# Side-chain replacements in a nanobody against a PadR family regulator

The target was a PadR family transcriptional regulator from Candidatus Heimdallarchaeota archaeon.

Target sequence: MERKHPHRPMSPFRPHMPFGPKLVKELSRLVFLWTISEESEGITGYELQKNYQAKQTTVYRVLKGMEDKELLTSEETIVKGRAQRLYKITDKGNEHLVELREKWTTRIAFLTEITPFGKHPPPIFRRRSRIHDYLNKVETKEEMLEFLDEYKNHINRRKTQLESRIKHYEENLVKLDEISKKVSEKETFDQEDKEQLVQEYFK

Starting nanobody, numbered sequentially along the chain: EVQLVESGGGLVQTGGSLRLSCTASGSLLAFLLLGWYRQVPGTQYELVAGITLFGETRYEDSVKGRFTISRDNAKNTLYLQMNSLKPEDTGMYYCAGINVLNFGTSWGQGTQVTVSS

This is the structural model for those sequences.
């Protein structure tokens, strides 16, 4: 059976952060705060690590920062004989969560236009339509400048991804032409010929 | 890393319905974007439906009104309800997601959907 889905190591989106460091930190706060808000009895940092498969240092740094801003409270408790710190969202935390979700709704929708989910990317004017909806909500110079910077970064990442895909296809076509030539030059084509060809060109 | 496993595919008559499930080994909130892709033999993968962290959905034009993507965070499961199935919906369906913290992708192994005339 041929490989049935896009190659994971070659995803053009994976190594590129779609946002600057400030906005990535906001996204981390958003998802951790959201997860905590759904646990009325509280959740531990260990459970968050498991849920997100995240580094311990990352999780506790984010939790500490949010607790310092009074978005969370925490207390030590005993879970299966071990002391663990249990986190709960505050009313202030819930208000902040609402603000973050509103802010990120447009940004995440924008990402649906540029991710692996858009293997057949829509025409650029469709992305302009979503951009117009977002721009209607921009009220300050700072918001406009932030948008423009992120949009430029998006365009550059997409350009690089397309260039990489074109190069990959060009390389594959050259290889296929070489293979076709070698096959056409053979008077016969047996199992040993096939195995040698596969080993040499398809490993 | 959070894994995704599909189920619910099968053989169904034209006009029939199927519900695909995609269960995550961790929280669905670990995914910025989740979605269903399909591949008809001899074609490229195409996005069928996607859902954001906030529940906003997106559908390929050919499935709008017939397919519904949804998520159940309590069960860590993503669904694709497929109604009014047509032979052209035949293909291998994959669940996929983009991790919110590292932007890595996760793909399931796929589940076959076959729609007979």
């Amino acid at each position: 059976m041929e490989r049935k889905h896009p190659h994971r190591p070659m995803s053009p989106f994976r190594p590129h952060m779609p946002f600057g460091p400030k906005l990535v930190k906001e996204l981390s706060r958003l998802v951790f705060l959201w997860t905590i808000s759904e646990e009325s009895e509280g959740i531990t940092g260990y459970e968050l690590q498991k849920n997100y498969q995240a580094k311990q240092t990352t999780v506790y740094r984010v939790l500490k920062g949010m607790e310092d801003k009074e978005l969370l409270t925490s207390e030590e408790t005993i879970v299966k004989g071990r002391a663990q710190r249990l986190y709960k969202i505050t009313d202030k935390g819930n208000e902040h969560l609402v603000e973050l979700r509103e802010k990120w709704t447009t940004r995440i929708a924008f990402l649906t236009e540029i991710t692996p989910f858009g293997k057949h990317p829509p025409p650029i004017f469709r992305r302009r339509s979503r951009i117009h909806d977002y721009l209607n909500k921009v009220e300050t110079k700072e918001e406009m400048l932030e948008f423009l910077d992120e949009y430029k970064n998006h365009i550059n990442r997409r350009k690089t991804q397309l260039e990489s895909r074109i190069k990959h296809y060009e390389e594959n076509l050259v290889k296929l032409d070489e293979i076709s030539k070698k096959v056409s030059e053979k008077e016969t084509f047996d199992q040993e010929d096939k195995e040698q060809l596969v080993q040499e060109y398809f490993k | 890393e959070v894994q995704l496993v599909e189920s619910g595919g099968g053989l169904v008559q034209t006009g029939g319905s199927l519900r695909l499930s995609c269960t995550a080994s961790g929280s669905l909130l670990a995914f910025l974007l989740l979605g269903w892709y399909r591949q008809v033999p001899g074609t490229q993968y195409e996005l069928v439906a996607g859902i954001t962290l906030f529940g906003e959905t997106r559908y390929e034009d050919s499935v709008k009104g017939r397919f519904t993507i949804s998520r159940d965070n309590a069960k860590n499961t993503l669904y694709l309800q497929m109604n009014s199935l047509k032979p052209e919906d035949t293909g291998m369906y994959y669940c996929a997601g983009i991790n919110v913290l590292n932007f890595g992708t996760s793909w399931g192994q796929g589940t076959q959907v076959t729609v007979s005339s």

All structures and binding outcomes here are computational predictions, and none was measured.

## Glycine in place of Leu101

The first step removed the side chain of CDR3 Leu101, which lay against the target's Ser28, Phe32 and Tyr52. The result was a large predicted loss, and the complex could not be modelled reliably. Glycine probably left a hydrophobic patch uncovered and loosened the loop.

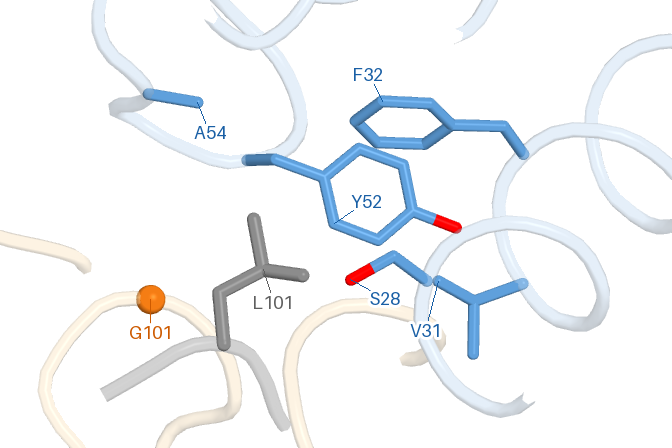
Glycine in place of Leu101 near target Ser28, Phe32 and Tyr52, with the old side chain gray, the new residue orange and the target's residues blue. In every panel, a dashed line is a polar contact in that particular model; the description keeps to bonds found in a majority of the models.

## Tyrosine in place of Leu32, aspartate in place of Phe103

CDR1 Leu32 touched the target's Leu27, Ile108 and Leu111, while CDR3 Phe103 met its Met17, Pro18 and Leu27. Predicted binding was greatly reduced, with no dependable placement of the nanobody. Either a bulky ring or a charge among these nonpolar residues could have been responsible.

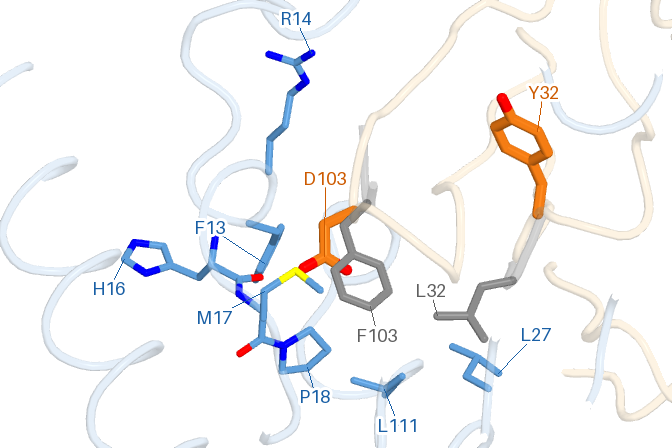
Tyrosine at 32 and aspartate at 103, overlaid on the parent's pose near target Met17, Pro18, Leu27 and Leu111.

## Serine in place of Ala30, tyrosine in place of Phe54

CDR1 Ala30 rested on the target's Tyr52, and CDR2 Phe54 sat among its Leu30, Trp34, Arg101, Trp104, Thr105 and Ile108. The pair badly underperformed in silico. Ser30 kept alanine's contact, while Tyr54 hydrogen-bonded to the target's Arg101 backbone but left Leu30 as the nanobody moved. Added hydroxyls may suit these sites poorly, though neither was tested alone.

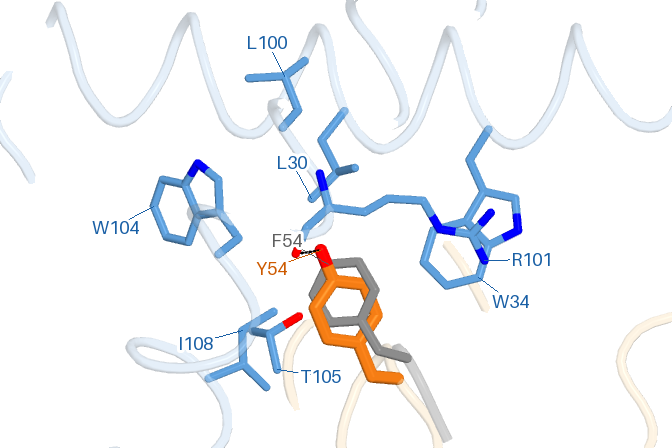
Tyrosine in place of Phe54 among target Leu30, Trp34, Arg101 and Trp104.

## Asparagine in place of Gly26, valine in place of Ala30

In CDR1, Gly26 only grazed the target's Asn51, and Ala30 touched its Tyr52. This step gave a predicted loss. Asn26 reached the target's Gln53 and Val30 stayed on Tyr52, but the binder's Ser27 lost its backbone hydrogen bond to Asn51. The extra bulk may have displaced the loop.

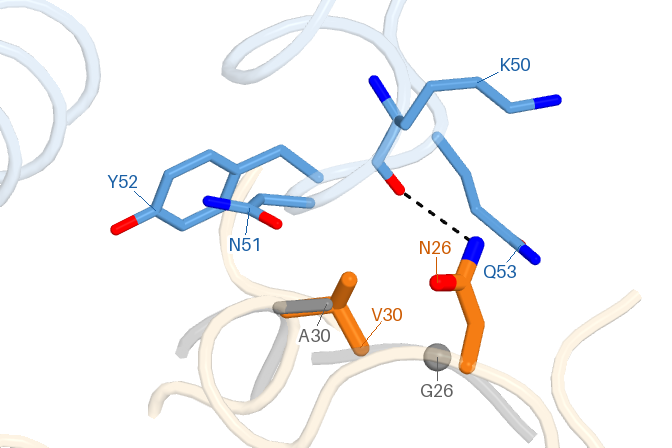
Asparagine at 26 and valine at 30 beside target Asn51, Tyr52 and Gln53.

## Asparagine in place of Arg58, methionine in place of Phe103

CDR2 Arg58 brushed the target's Thr112, Glu113 and Pro122, and Phe103 lay on its Met17, Pro18 and Leu27. Predicted binding improved, and the variant became the parent sequence. In a shifted complex, Asn58 met the target's Ile124 and Met103 its Phe19. Flexible, nonpolar methionine may fit that loop well, but the credit cannot be assigned to either replacement.

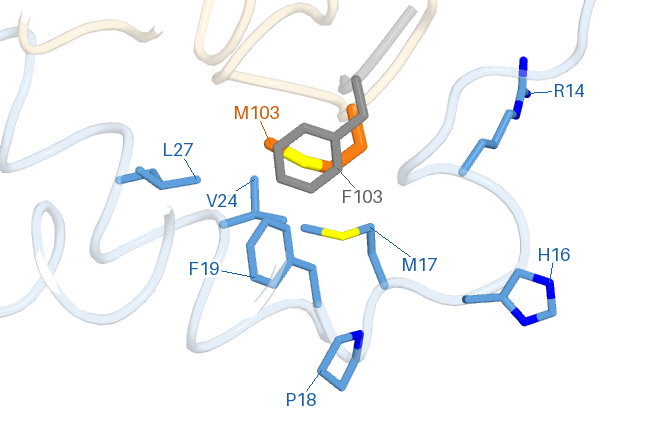
Methionine in place of Phe103 near target Met17, Pro18, Phe19 and Leu27.

## Valine in place of Leu33

CDR1 Leu33 now made only glancing contact with the target's Ile108 and Thr112. Shortening it brought a predicted gain, and valine was carried forward. Val33 nestled against the target's Leu111 and Thr112, while framework Tyr37, Tyr45 and Leu47 reached its Thr115, Pro121 and Glu113, respectively. The smaller side chain probably let this face settle closer.

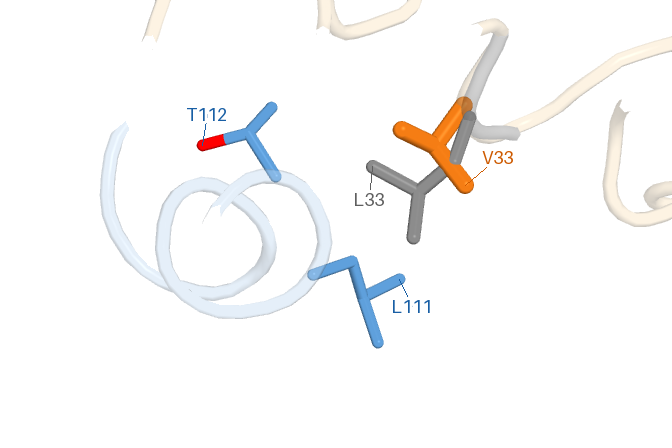
Valine in place of Leu33 against target Leu111 and Thr112.

## Isoleucine in place of Leu32

This step altered the branching of Leu32, then in contact with the target's Leu27 and Leu111. Predicted binding was essentially unchanged, so leucine stayed. Ile32 kept those partners and added Ile108, suggesting that either aliphatic shape fits.

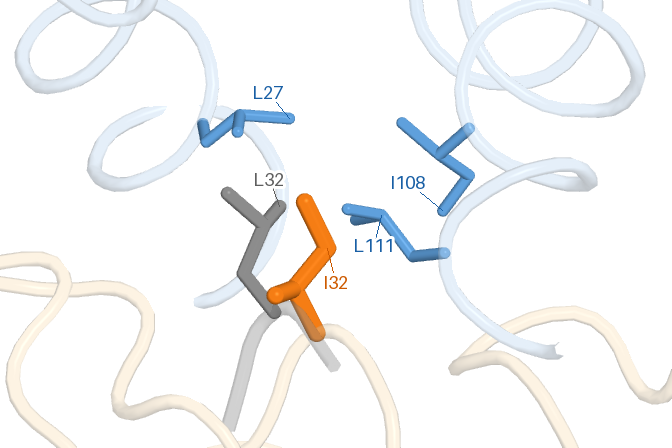
Isoleucine in place of Leu32 among target Leu27, Ile108 and Leu111.

## Isoleucine in place of Leu29

CDR1 Leu29 lay against the target's Trp34 and Tyr52. Its isomer caused a large predicted loss. Ile29 kept Tyr52 but traded Trp34 for Thr35, and the nanobody shifted. Branching nearer the backbone apparently fitted these aromatic residues less well.

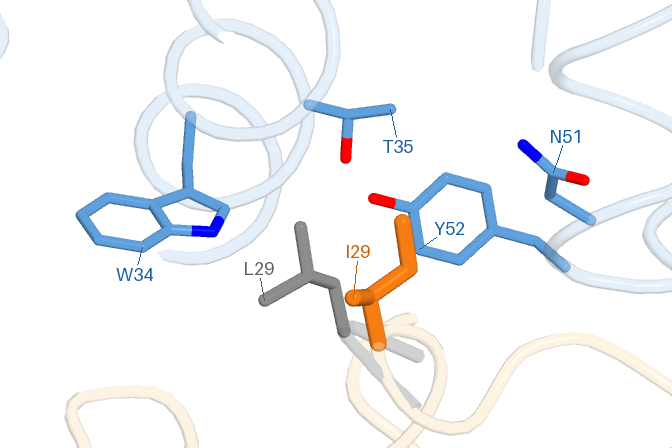
Isoleucine in place of Leu29 near target Trp34, Thr35 and Tyr52.

## Serine in place of Leu29

The same leucine, on the target's Trp34 and Tyr52, next gave way to a small polar residue. Predicted binding fell sharply. Ser29 hydrogen-bonded to the target's Thr35 but reached neither ring, and the bond probably could not repay the lost hydrophobic contact.

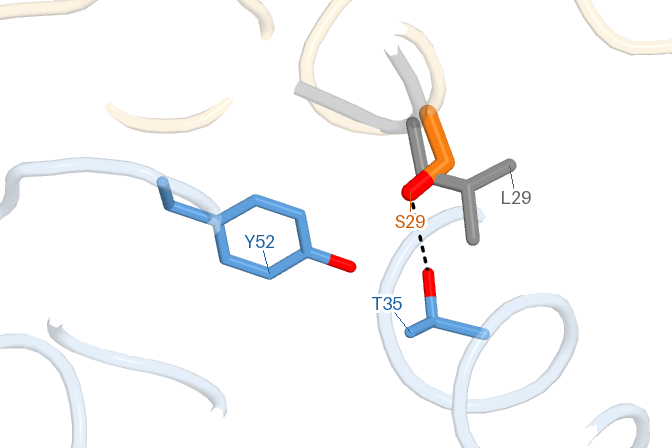
Serine in place of Leu29 beside target Thr35 and Tyr52.

## Tyrosine in place of Phe54, asparagine in place of Leu101

Phe54 occupied the pocket around the target's Trp34 and Trp104, and Leu101 covered its Ser28, Phe32 and Tyr52. The variant greatly underperformed the parent sequence in silico, and its binding mode was uncertain. Both replacements put polar groups into largely nonpolar sites, so either could have contributed.

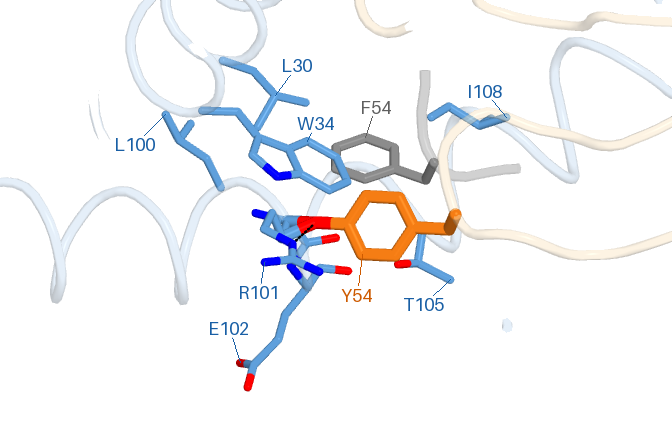
Tyrosine in place of Phe54 near target Leu30, Trp34, Arg101 and Ile108.

## Phenylalanine in place of Val33, histidine in place of Phe54

Val33 touched the target's Leu111 and Thr112, while Phe54 filled the pocket lined by its Leu30, Trp34 and Ile108. A large predicted loss followed. His54 bonded to the target's Arg101 backbone but lost those lining residues, and Phe33 exchanged Leu111 for Phe117. An underfilled pocket and crowding at 33 are both plausible causes.

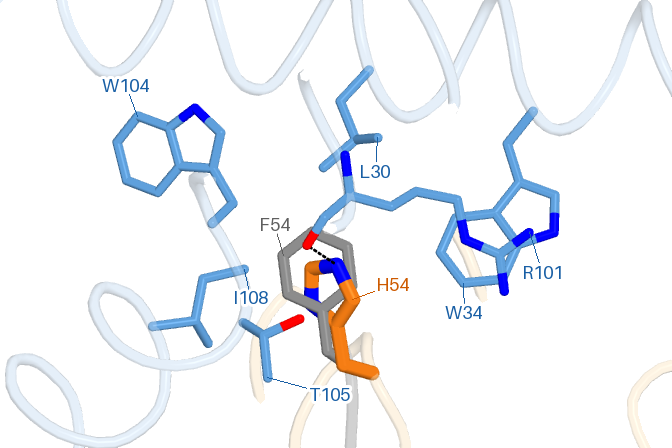
Histidine in place of Phe54 near target Trp34, Arg101, Trp104 and Thr105.

## Isoleucine in place of Glu56

CDR2 Glu56 leaned on the target's Thr105. The isoleucine variant outperformed the parent sequence in silico and replaced it. Ile56 covered both Thr105 and Ala109, a helical surface that probably suits a hydrocarbon better than a carboxylate. The binder's Leu32 and Ile98 also picked up the target's Phe19 and Met17, respectively.

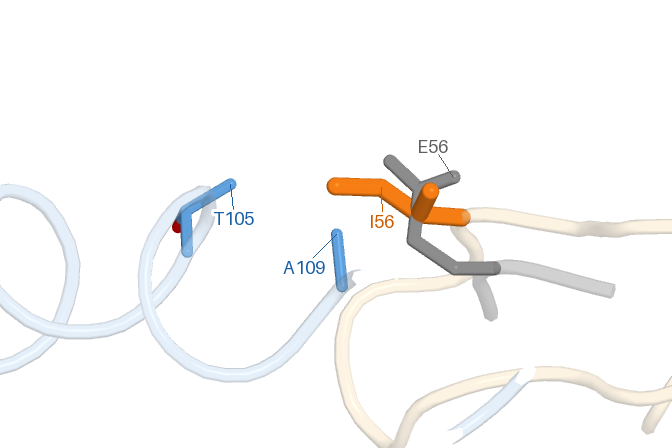
Isoleucine in place of Glu56 against target Thr105 and Ala109.

## Glutamate in place of Leu29

This step put a charge where Leu29 met the target's Trp34 and Tyr52. Predicted binding was strongly reduced. Glu29 hydrogen-bonded to the target's Trp34 and Thr35, but left Tyr52 and approached its Glu38. Charge repulsion probably compounded the loss of leucine's fit.

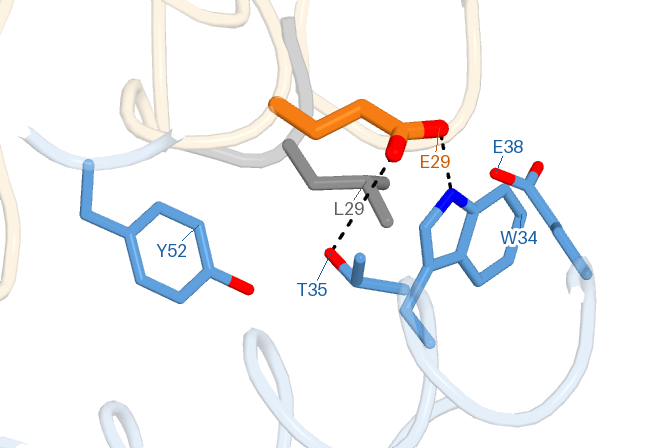
Glutamate in place of Leu29 near target Trp34, Thr35, Glu38 and Tyr52.

## Phenylalanine in place of Ile98

CDR3 Ile98 bridged the target's Met17 and Pro116. Enlarging it produced a large predicted loss. Phe98 kept only Pro116, and the nanobody's N-terminal contacts rearranged as it moved. The ring may have been too bulky for the gap.

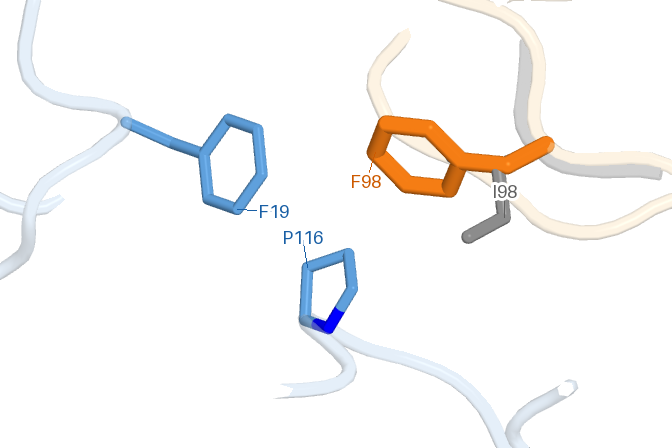
Phenylalanine in place of Ile98 near target Phe19 and Pro116.

## Phenylalanine in place of Leu32, asparagine in place of Gly50

Leu32 sat among the target's Phe19, Leu27, Ile108 and Leu111, and CDR2 Gly50 skimmed its Thr112. Predicted binding dropped steeply, leaving no trustworthy model of the complex. Crowding at either site could explain this; the earlier ring at 32 had also come with a second replacement.

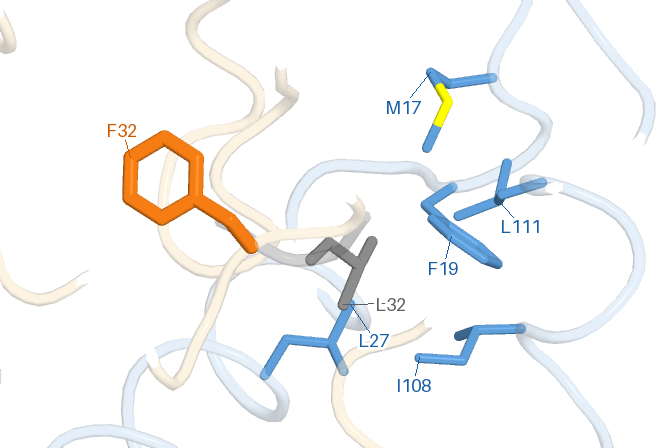
Phenylalanine in place of Leu32, overlaid on the parent's pose among target Phe19, Leu27, Ile108 and Leu111.

## Lysine in place of Val100

CDR3 Val100 rested on the target's Leu27 and Val31. Lysine brought a large predicted loss, and the nanobody could not be placed with confidence. Burying a long, charged side chain against that greasy helix was probably costly.

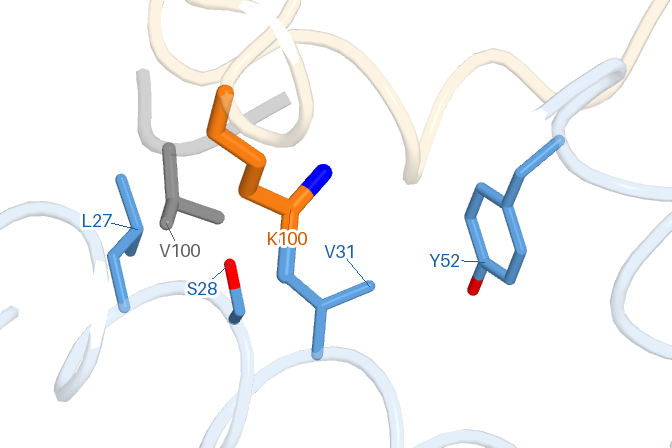
Lysine in place of Val100 near target Leu27, Ser28, Val31 and Tyr52.

## Isoleucine in place of Leu32, with Ile56 present

Leu32 now touched the target's Phe19 as well as Leu27, Ile108 and Leu111. With isoleucine, predicted binding held about level, and the parent sequence was retained. Ile32 lost only Phe19 from that group, again suggesting tolerance for a similar aliphatic residue.

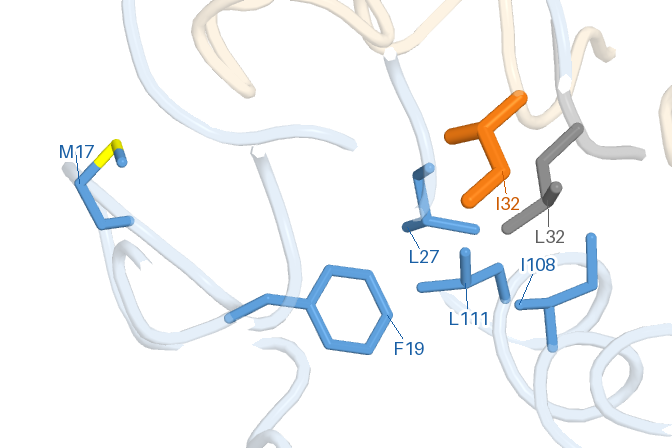
Isoleucine in place of Leu32 near target Phe19, Leu27, Ile108 and Leu111.

## What the target wants from a binder

The best design carried Val33, Ile56, Asn58 and Met103, with a confidently modelled interface and a large predicted gain over the start.

Final sequence: EVQLVESGGGLVQTGGSLRLSCTASGSLLAFLVLGWYRQVPGTQYELVAGITLFGITNYEDSVKGRFTISRDNAKNTLYLQMNSLKPEDTGMYYCAGINVLNMGTSWGQGTQVTVSS

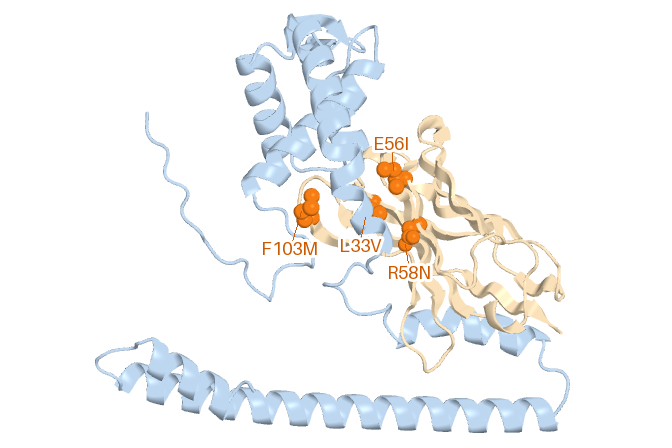
The final complex, with the target pale blue, the binder pale orange and side chains differing from the start as orange spheres.

The predictions favored closely fitted hydrophobic side chains against the target's helices. They preferred leucine at binder position 29, on target Trp34 and Tyr52, and leucine or isoleucine at 32, on Leu27, Ile108 and Leu111. Valine suited 33, against target Leu111 and Thr112, and isoleucine suited 56, over Thr105 and Ala109. In CDR3, Ile98, Val100 and Leu101 were worth keeping, covering target Met17, Leu27, Val31 and Phe32 between them.

Other preferences were less certain because the replacements came in pairs. These included Phe54 in the pocket by target Trp34 and Trp104, Met103 on target Met17 and Val24, and Asn58, which ended up hydrogen-bonded to the target's Thr112 backbone.

The predictions disfavored charge at 29 or 100, glycine at 101 and a ring at 98, and probably rings at 32 or 33. New hydrogen bonds at 29 or 54 did not rescue variants that gave up hydrophobic contact.